# A nanobody against a ChrR-like cupin protein

The target is a ChrR-like cupin domain-containing protein from Microbulbifer sp. A4B17, and the sequence used may cover just one domain. The site combines β-strands, adjoining loops and a helical stretch, with both hydrophobic and acidic side chains. All structures and binding effects here are computed, not measured.

Target sequence: MVILFKLKKGLGLHSHYHSGFTTAHTIQGKWIYKEKPENVFIPGSFDLEYPGTMHTVEILSEEPVLMFARIQGGFLFVDDMENGNIEMYQDAFYFYSEAKEYYEKSNREMLSHLHKISIASEKSLT

Starting nanobody (VHH): DVQLQASGGGSVQAGGSLRLSCVASQNIFSLGSMGWYRQVPGSQRERVALIYRGRIIYAGSVEGRFTISRDNAKNSIYLQMNNLKPEDSAVYYCRALRMSEYWGQGTQVTVSS

The predicted pose of the binder on its target:
């Protein structure tokens, strides 16, 4: 799946790993993996993540981080870095289900805009 | 941003019951993984119960006594606490995980013997 993230300070990504390869390109802002804080990502930074690498994303900049990510499979969020027990799996099907629930609760019509989009190629749903 | 408001805490005698409620803000229609944590002063927060897409997980110390439930239409989760024991006394926090963690301010539960 392909996602454009907008991540605000204090709202990074909880500890997780991916079931496949992930690439990320930083467009705006400054962020780190908490596990390697000496490695700072800035605009133009490219990141490649192998499957099973556990990490935690922290936003350092006051401006939101914008990053373009290609995620093979999805997110496996864990309880914490120490235990590493899977709490939640989020993939393209999860994000599609979330979008559908949003349109239903907001009484907005989804089918006119999104019914032609492949679940595997959906952008950020919020 | 997600805002979580927990309520329903209070004081009860051992063997009593309480029902906690947690409501999410109007800006979130999906709750992701949601649950209840508790904390005694000087200790780390411990996971009490989680709910995610029909999966439910309880801490061993509360299994059979506590029941978590979710109402998606109200953006709310609940914790029914039965047969309360003095060791259940803690501040109870509602928590949501949707890529990031979101925490409520907590509600005090006090169980006297």
């Amino acid at each position: 799946m392909v996602i454009l993230f907008k991540l605000k300070k204090g709202l990074g990504l909880h500890s997780h790993y991916h079931s496949g390869f992930t690439t990320a390109h930083t467009i705006q802002g400054k962020w780190i993996y908490k596990e390697k804080p000496e490695n700072v990502f800035i605009p133009g930074s490219f990141d490649l993540e192998y499957p099973g690498t556990m990490h935690t994303v922290e936003i350092l900049s006051e401006e939101p981080v914008l990053m373009f990510a290609r995620i093979q499979g999805g997110f496996l969020f864990v309880d914490d870095m120490e235990n590493g027990n899977i709490e939640m799996y989020q993939d393209a099907f999860y994000f599609y289900s979330e979008a559908k629930e949003y349109y239903e609760k907001s009484n907005r019509e989804m089918l006119s805009h999104l019914h032609k989009i492949s679940i595997a190629s959906e952008k950020s749903l919020t | 941003d997600v805002q979580l408001q927990a309520s329903g805490g209070g004081s009860v005698q051992a063997g009593g019951s309480l029902r906690l409620s947690c409501v999410a803000s109007q800006n979130i229609f999906s709750l992701g993984s949601m649950g209840w944590y508790r904390q005694v002063p000087g200790s780390q927060r411990e996971r009490v119960a989680l709910i995610y897409r029909g999966r439910i997980i309880y801490a061993g110390s509360v299994e059979g006594r506590f029941t978590i439930s979710r109402d998606n239409a109200k953006n709310s989760i609940y914790l029914q606490m039965n047969n309360l024991k003095p060791e259940d006394s803690a501040v109870y926090y509602c928590r949501a995980l949707r890529m990031s963690e979101y925490w409520g301010q907590g509600t005090q539960v006090t169980v006297s013997s």

Residues are numbered sequentially along each chain, not by an antibody scheme. Each step alters the binder and is compared with the baseline, the best design so far.

## CDR3 and the surroundings of target Glu87

Step 1. The predicted effect of Leu50→Tyr + Arg95→Lys is a large drop in target engagement. In the baseline, the binder's Leu50 (CDR2) lies against target Glu87, and its Arg95 (CDR3) forms a salt bridge with the same residue. The variant has no reliable placement. Lysine keeps the charge but lacks arginine's broad hydrogen-bonding group, which may matter, though either substitution could be responsible.

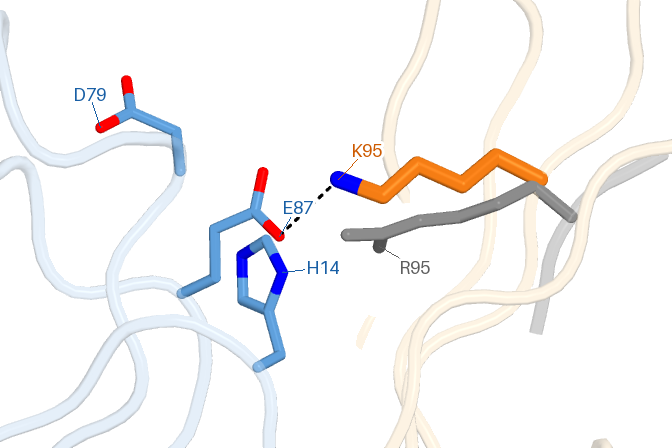
Arg95→Lys near target His14, Asp79 and Glu87, with the old side chain gray, the new one orange and target residues blue. These views use one predicted model apiece and draw its polar contacts as dashes; the text follows the consensus of the predictions, so the two can differ.

Step 2. According to the prediction, the Met99→Ile + Ser100→Val variant binds far worse than the baseline. In CDR3, Met99 nestles among target Phe5, Leu13, Phe75, Phe77 and Phe95, while Ser100 hydrogen-bonds to the backbone of target Leu11 and Gly12. No dependable complex emerges. Branched isoleucine may fit where flexible methionine sat only poorly, and valine has no hydroxyl to offer.

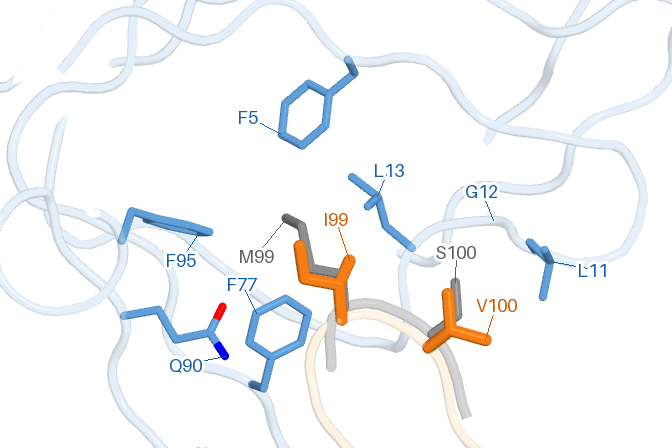
Met99→Ile + Ser100→Val with target Phe5, Leu11, Gly12, Leu13, Phe77 and Phe95.

Step 3. With Ser33→Asn + Arg53→Met, predicted binding comes out much weaker. The binder's Ser33 (CDR1) hydrogen-bonds to target Glu87, and Arg53 (CDR2) rests on target Tyr94. The variant's position is uncertain, so its contacts cannot be read. Asparagine can donate a hydrogen bond too, but perhaps not from the spot a small serine reaches.

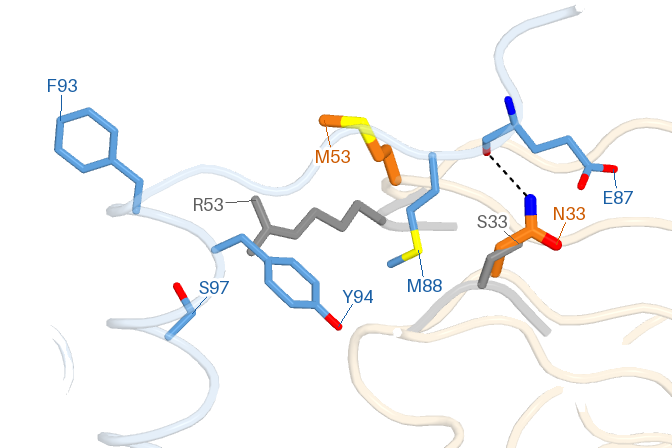
Ser33→Asn + Arg53→Met beside target Glu87, Met88 and Tyr94.

Step 4. Carrying Leu97→Phe + Tyr102→Ile, the binder forms a far weaker modelled interaction. In CDR3, Leu97 fits between target His14, Glu87 and Met88, and Tyr102 covers target Leu11. Both replacements are hydrophobic, yet no convincing binding mode remains, which suggests that shape matters at one or both positions.

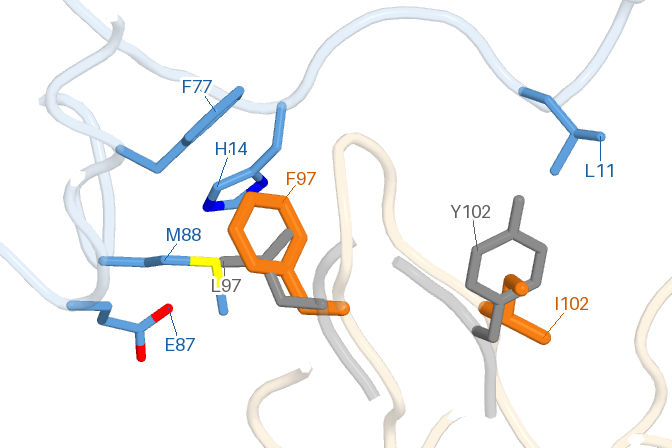
Leu97→Phe + Tyr102→Ile among target Leu11, His14, Glu87 and Met88.

## CDR2 and the acidic side chains of the site

Step 5. Once Leu50→Tyr is introduced alone, the nanobody becomes a weaker predicted binder. Tyrosine touches target Glu87 as leucine did, but gains no new partner, and the binder's Arg53 leaves target Tyr94. The larger ring may nudge CDR2 out of place. The loss is milder than in step 1, suggesting that Arg95→Lys added harm there.

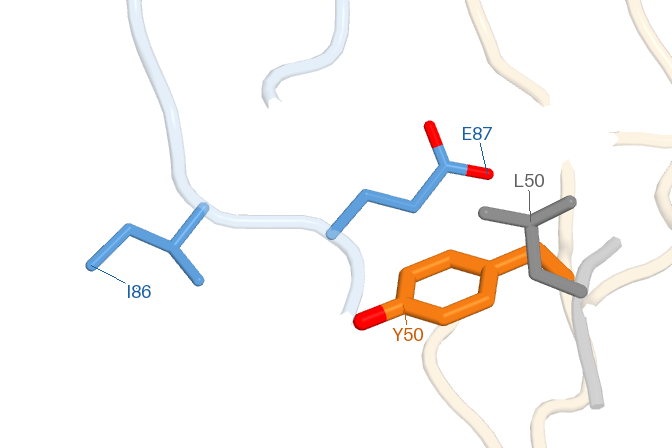
Leu50→Tyr next to target Ile86 and Glu87.

Step 6. Ser30→Leu + Leu50→Val leaves predicted engagement comparable to the baseline. In CDR1, Ser30 sits against target Glu98, which leucine only grazes. Val50 keeps the contact with target Glu87, and the binder's Arg47 gains a salt bridge to target Asp79. Small gains and losses may cancel, and the starting design stays the baseline.

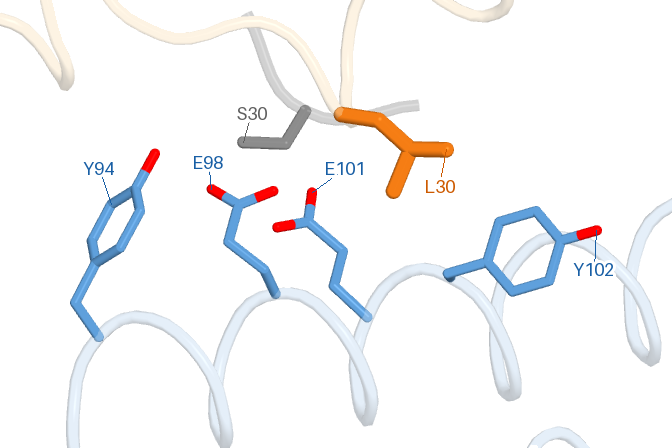
Ser30→Leu facing target Tyr94, Glu98, Glu101 and Tyr102.

Step 7. The Leu97→Val + Arg98→Tyr variant is predicted to bind far worse. Valine has less reach than the leucine that spans target His14, Glu87 and Met88, and neutral tyrosine cannot reproduce the salt bridge from the binder's Arg98 to target Glu98. Either loss could explain why the variant finds no settled position.

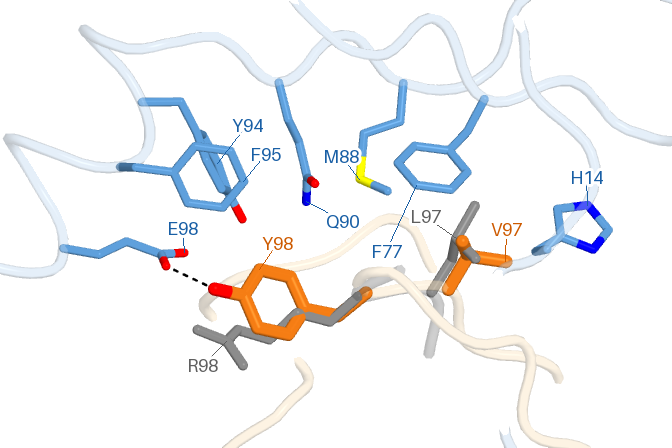
Leu97→Val + Arg98→Tyr with target His14, Met88, Tyr94 and Glu98.

Step 8. With Arg95→Val + Ser100→Asp, computed binding comes out much weaker, and the complex is again poorly defined. Valine removes the charge that pairs with target Glu87. Aspartate normally cannot donate hydrogen bonds as serine does, so it probably suits the backbone of target Leu11 and Gly12 badly.

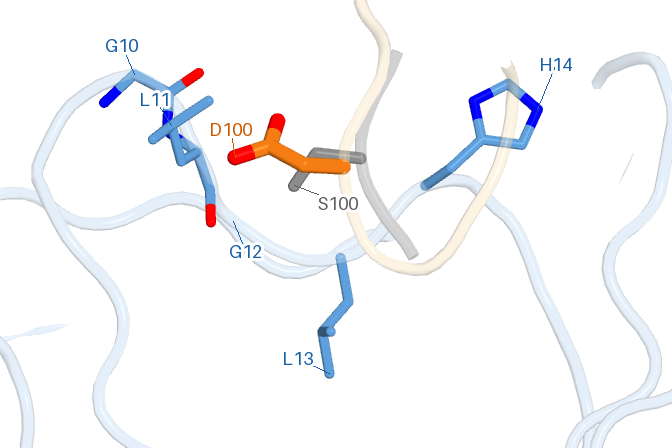
Ser100→Asp near target Leu11, Gly12 and Leu13, with the variant laid onto the earlier design's pose.

## CDR1 along the helix, and the residues around target Met88

Step 9. Carrying Ile28→Glu, the binder forms a stronger predicted interaction than the baseline. Ile28, in CDR1, has no consistent partner, whereas glutamate lies against target Tyr102. The binder's Phe29 also comes to rest on target Glu98, and the backbone of its Ser30 hydrogen-bonds to that residue. No salt bridge is gained, so the benefit may come from CDR1 settling against the helix. This variant becomes the baseline.

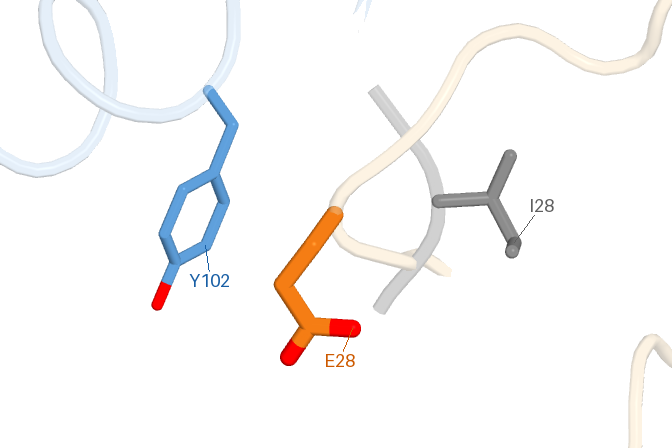
Ile28→Glu beside target Tyr102.

Step 10. Once Ser33→Phe + Leu97→Ile is introduced, the design becomes a much weaker predicted binder, with no trustworthy placement. Phenylalanine trades serine's hydrogen bond to target Glu87 for a bulky ring. Isoleucine branches closer to the backbone than leucine and may sit badly against target His14 and Met88.

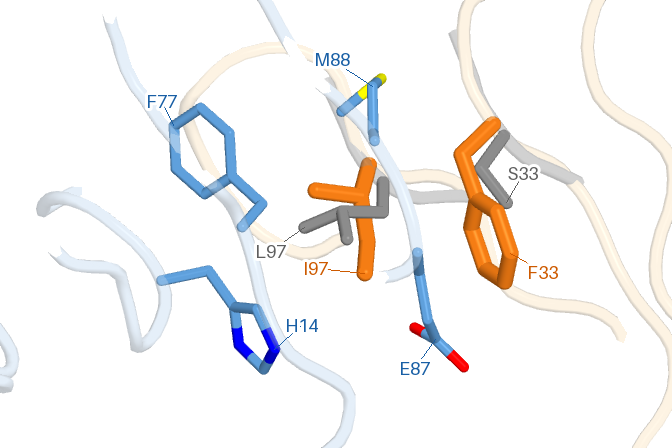
Ser33→Phe + Leu97→Ile around target His14, Glu87 and Met88.

Step 11. The computed effect of Leu97→Tyr + Tyr102→Gly is sharply reduced engagement. Tyrosine brings a ring into leucine's space by target His14 and Met88, while glycine leaves no side chain to cover target Leu11. The variant does not dock convincingly. Larger, smaller and rebranched replacements for Leu97 have all fared badly, though always alongside another substitution.

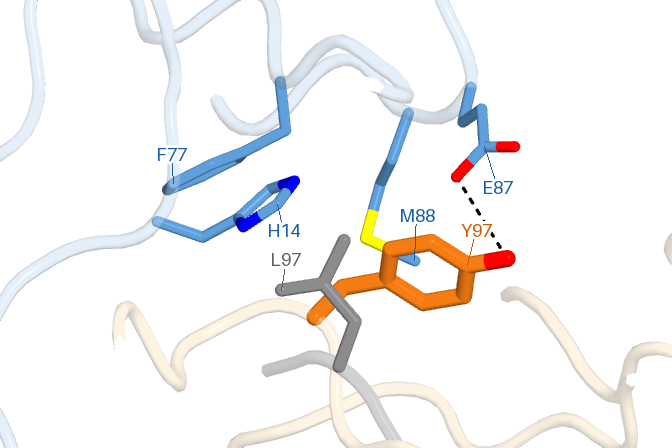
Leu97→Tyr near target His14, Phe77, Glu87 and Met88.

Step 12. According to the prediction, the Ser30→Asp variant binds about as well as the baseline. Serine's side-chain and backbone hydrogen bonds to target Glu98 give way to two negative charges close together, and the binder's Phe29 loses contact with that glutamate. These changes look unfavorable, so the contacts do not explain the even result. Ser30 is kept.

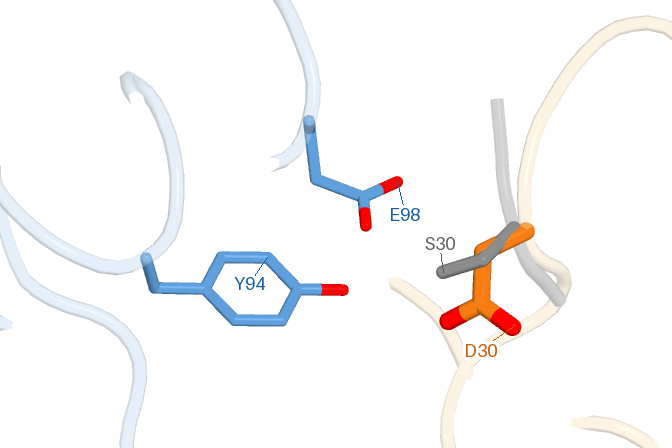
Ser30→Asp with target Tyr94 and Glu98.

Step 13. With Glu28→Met + Ser33→Ile, predicted binding comes out far weaker. Met28 gives up the contact with target Tyr102, and Ile33 touches target Glu87 and Met88 without serine's hydrogen bond. CDR1 finds other helix contacts, including a backbone hydrogen bond from Leu31 to target Tyr94, but the binder's Leu50 and Arg53 part from target Glu87 and Tyr94, respectively. The gains apparently fail to offset the losses.

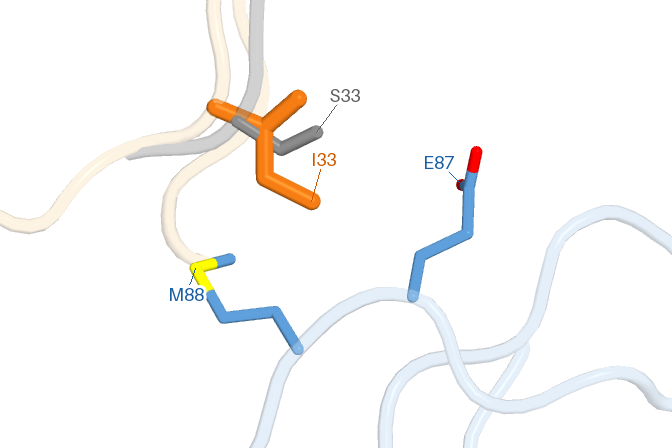
Glu28→Met + Ser33→Ile is represented by Ser33→Ile against target Glu87 and Met88.

## The helix, target Asp79 and the hydrophobic cluster

Step 14. Carrying Gly32→Thr + Leu50→Tyr, the binder forms a stronger modelled interaction. Gly32, in CDR1, only brushes target Met88 and Tyr94, and threonine has no lasting contact. Tyr50 now reaches target Asp79 as well as Glu87.

CDR1 rearranges too: Asn27 meets target Lys105, and Leu31 lies on target Tyr94 with a backbone hydrogen bond to it. Glu28 leaves target Tyr102, and the Phe29 contact and Ser30 backbone bond to target Glu98 disappear. Since Tyr50 alone was unfavorable in step 5, its value seems to depend on context, perhaps on Thr32 or Glu28 reshaping CDR1. Both substitutions join the baseline.

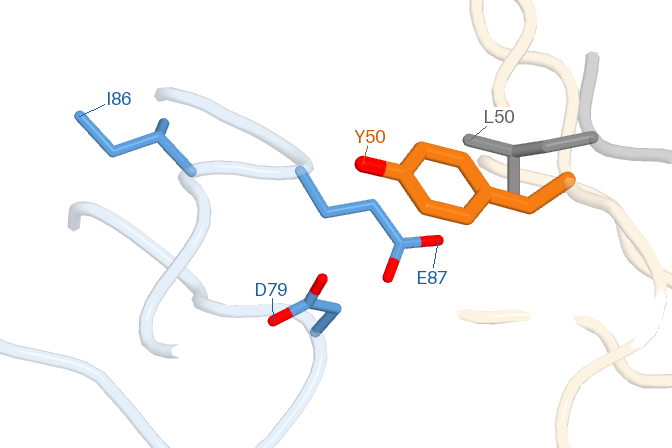
Leu50→Tyr among target Asp79, Ile86 and Glu87.

Step 15. Once Leu31→Phe + Ile57→Asn is introduced, the nanobody becomes a tighter predicted binder. Phe31 keeps the backbone hydrogen bond to target Tyr94 and extends leucine's coverage of target Tyr94, Ser97 and Glu98 to Glu101. In CDR2, Asn57 just skims target Asn85, where isoleucine had no regular partner.

The binder's Tyr50 gains a hydrogen bond to target Asp79, while Asn27 lets go of target Lys105, and Arg47 of target Asp79 and Asp80. A broad ring plausibly suits the helix surface, but neither substitution is tested alone. Both are carried forward.

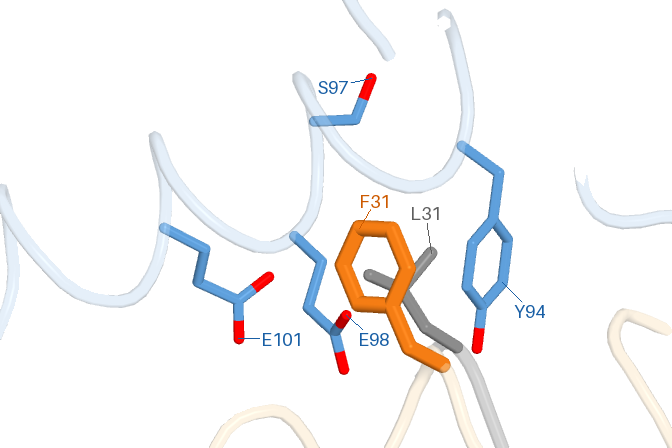
Leu31→Phe along target Tyr94, Ser97, Glu98 and Glu101.

Step 16. The predicted effect of Tyr50→Leu + Met99→Thr is a steep fall in engagement. Leu50 retains target Glu87 but loses both contact and hydrogen bond with target Asp79. Thr99 keeps the backbone bond to target His14 and still touches target Leu13 and Phe77, but no longer reaches Phe5, Phe75 or Phe95. The shorter side chain probably leaves this cluster underfilled, though the two losses cannot be separated.

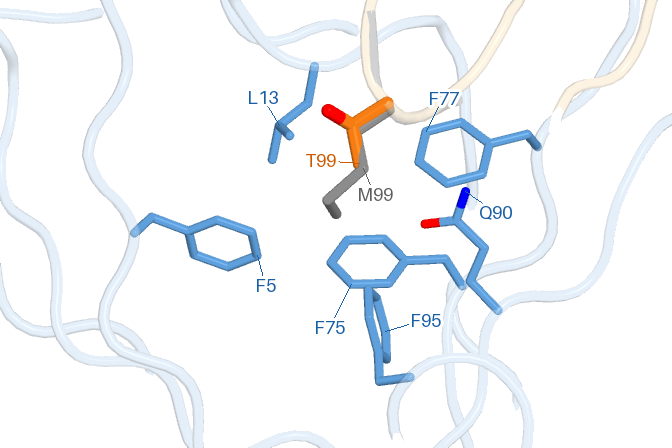
Met99→Thr amid target Phe5, Leu13, Phe75, Phe77 and Phe95.

Step 17. The Phe31→Asn + Met99→Ser variant is predicted to bind worse than the baseline. Asn31 stays on target Tyr94 and adds a hydrogen bond to target Glu98, but gives up target Ser97 and Glu101. Ser99 keeps only the backbone bond to target His14, losing all its hydrophobic contacts. The binder's Glu28 also leaves target Glu98, and its Ser33 leaves target Met88. The drop is smaller than in step 16, possibly because Tyr50 remains.

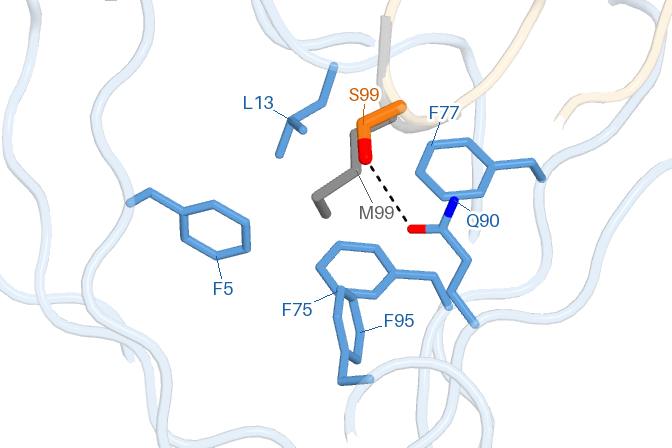
Met99→Ser facing target Phe5, Leu13, Phe75, Phe77 and Phe95.

## The interface as a whole

The best design is that of step 15, carrying Ile28→Glu + Leu31→Phe + Gly32→Thr + Leu50→Tyr + Ile57→Asn. Its interface is confidently modelled, and it is predicted to bind far better than the start.

Final sequence: DVQLQASGGGSVQAGGSLRLSCVASQNEFSFTSMGWYRQVPGSQRERVAYIYRGRINYAGSVEGRFTISRDNAKNSIYLQMNNLKPEDSAVYYCRALRMSEYWGQGTQVTVSS

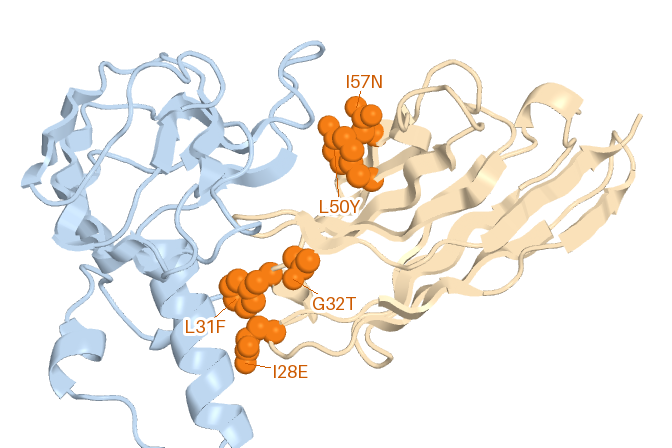
The whole final complex, with the target pale blue, the binder pale orange and side chains that differ from the start as orange spheres.

The predictions favor keeping CDR3 intact, although its residues were only ever changed in pairs of substitutions. Long, flexible Met99 fills the target's phenylalanine-rich cluster, and Leu97 fits between target His14 and Met88. Ser100 bonds to the target's loop backbone, and Tyr102 covers target Leu11. Arg95 and Arg98 supply positive charge for target Glu87 and Glu98, with a small hydroxyl at binder position 33 also serving Glu87.

The predicted gains lie in CDR1 and CDR2. They favor an aromatic ring at position 31 along the helix, and glutamate at 28, which rests on target Glu98, Glu101 and Tyr102 despite the nearby like charge. Tyrosine at 50 is favored in the company of Thr32 and Glu28, and in the final design it bonds to target Asp79. Position 30 appears tolerant.

The changes to avoid, on these predictions, are shortening or branching Met99, reshaping Leu97, enlarging Ser33, replacing Ser100 or either CDR3 arginine, and stripping the ring from the binder's Tyr102.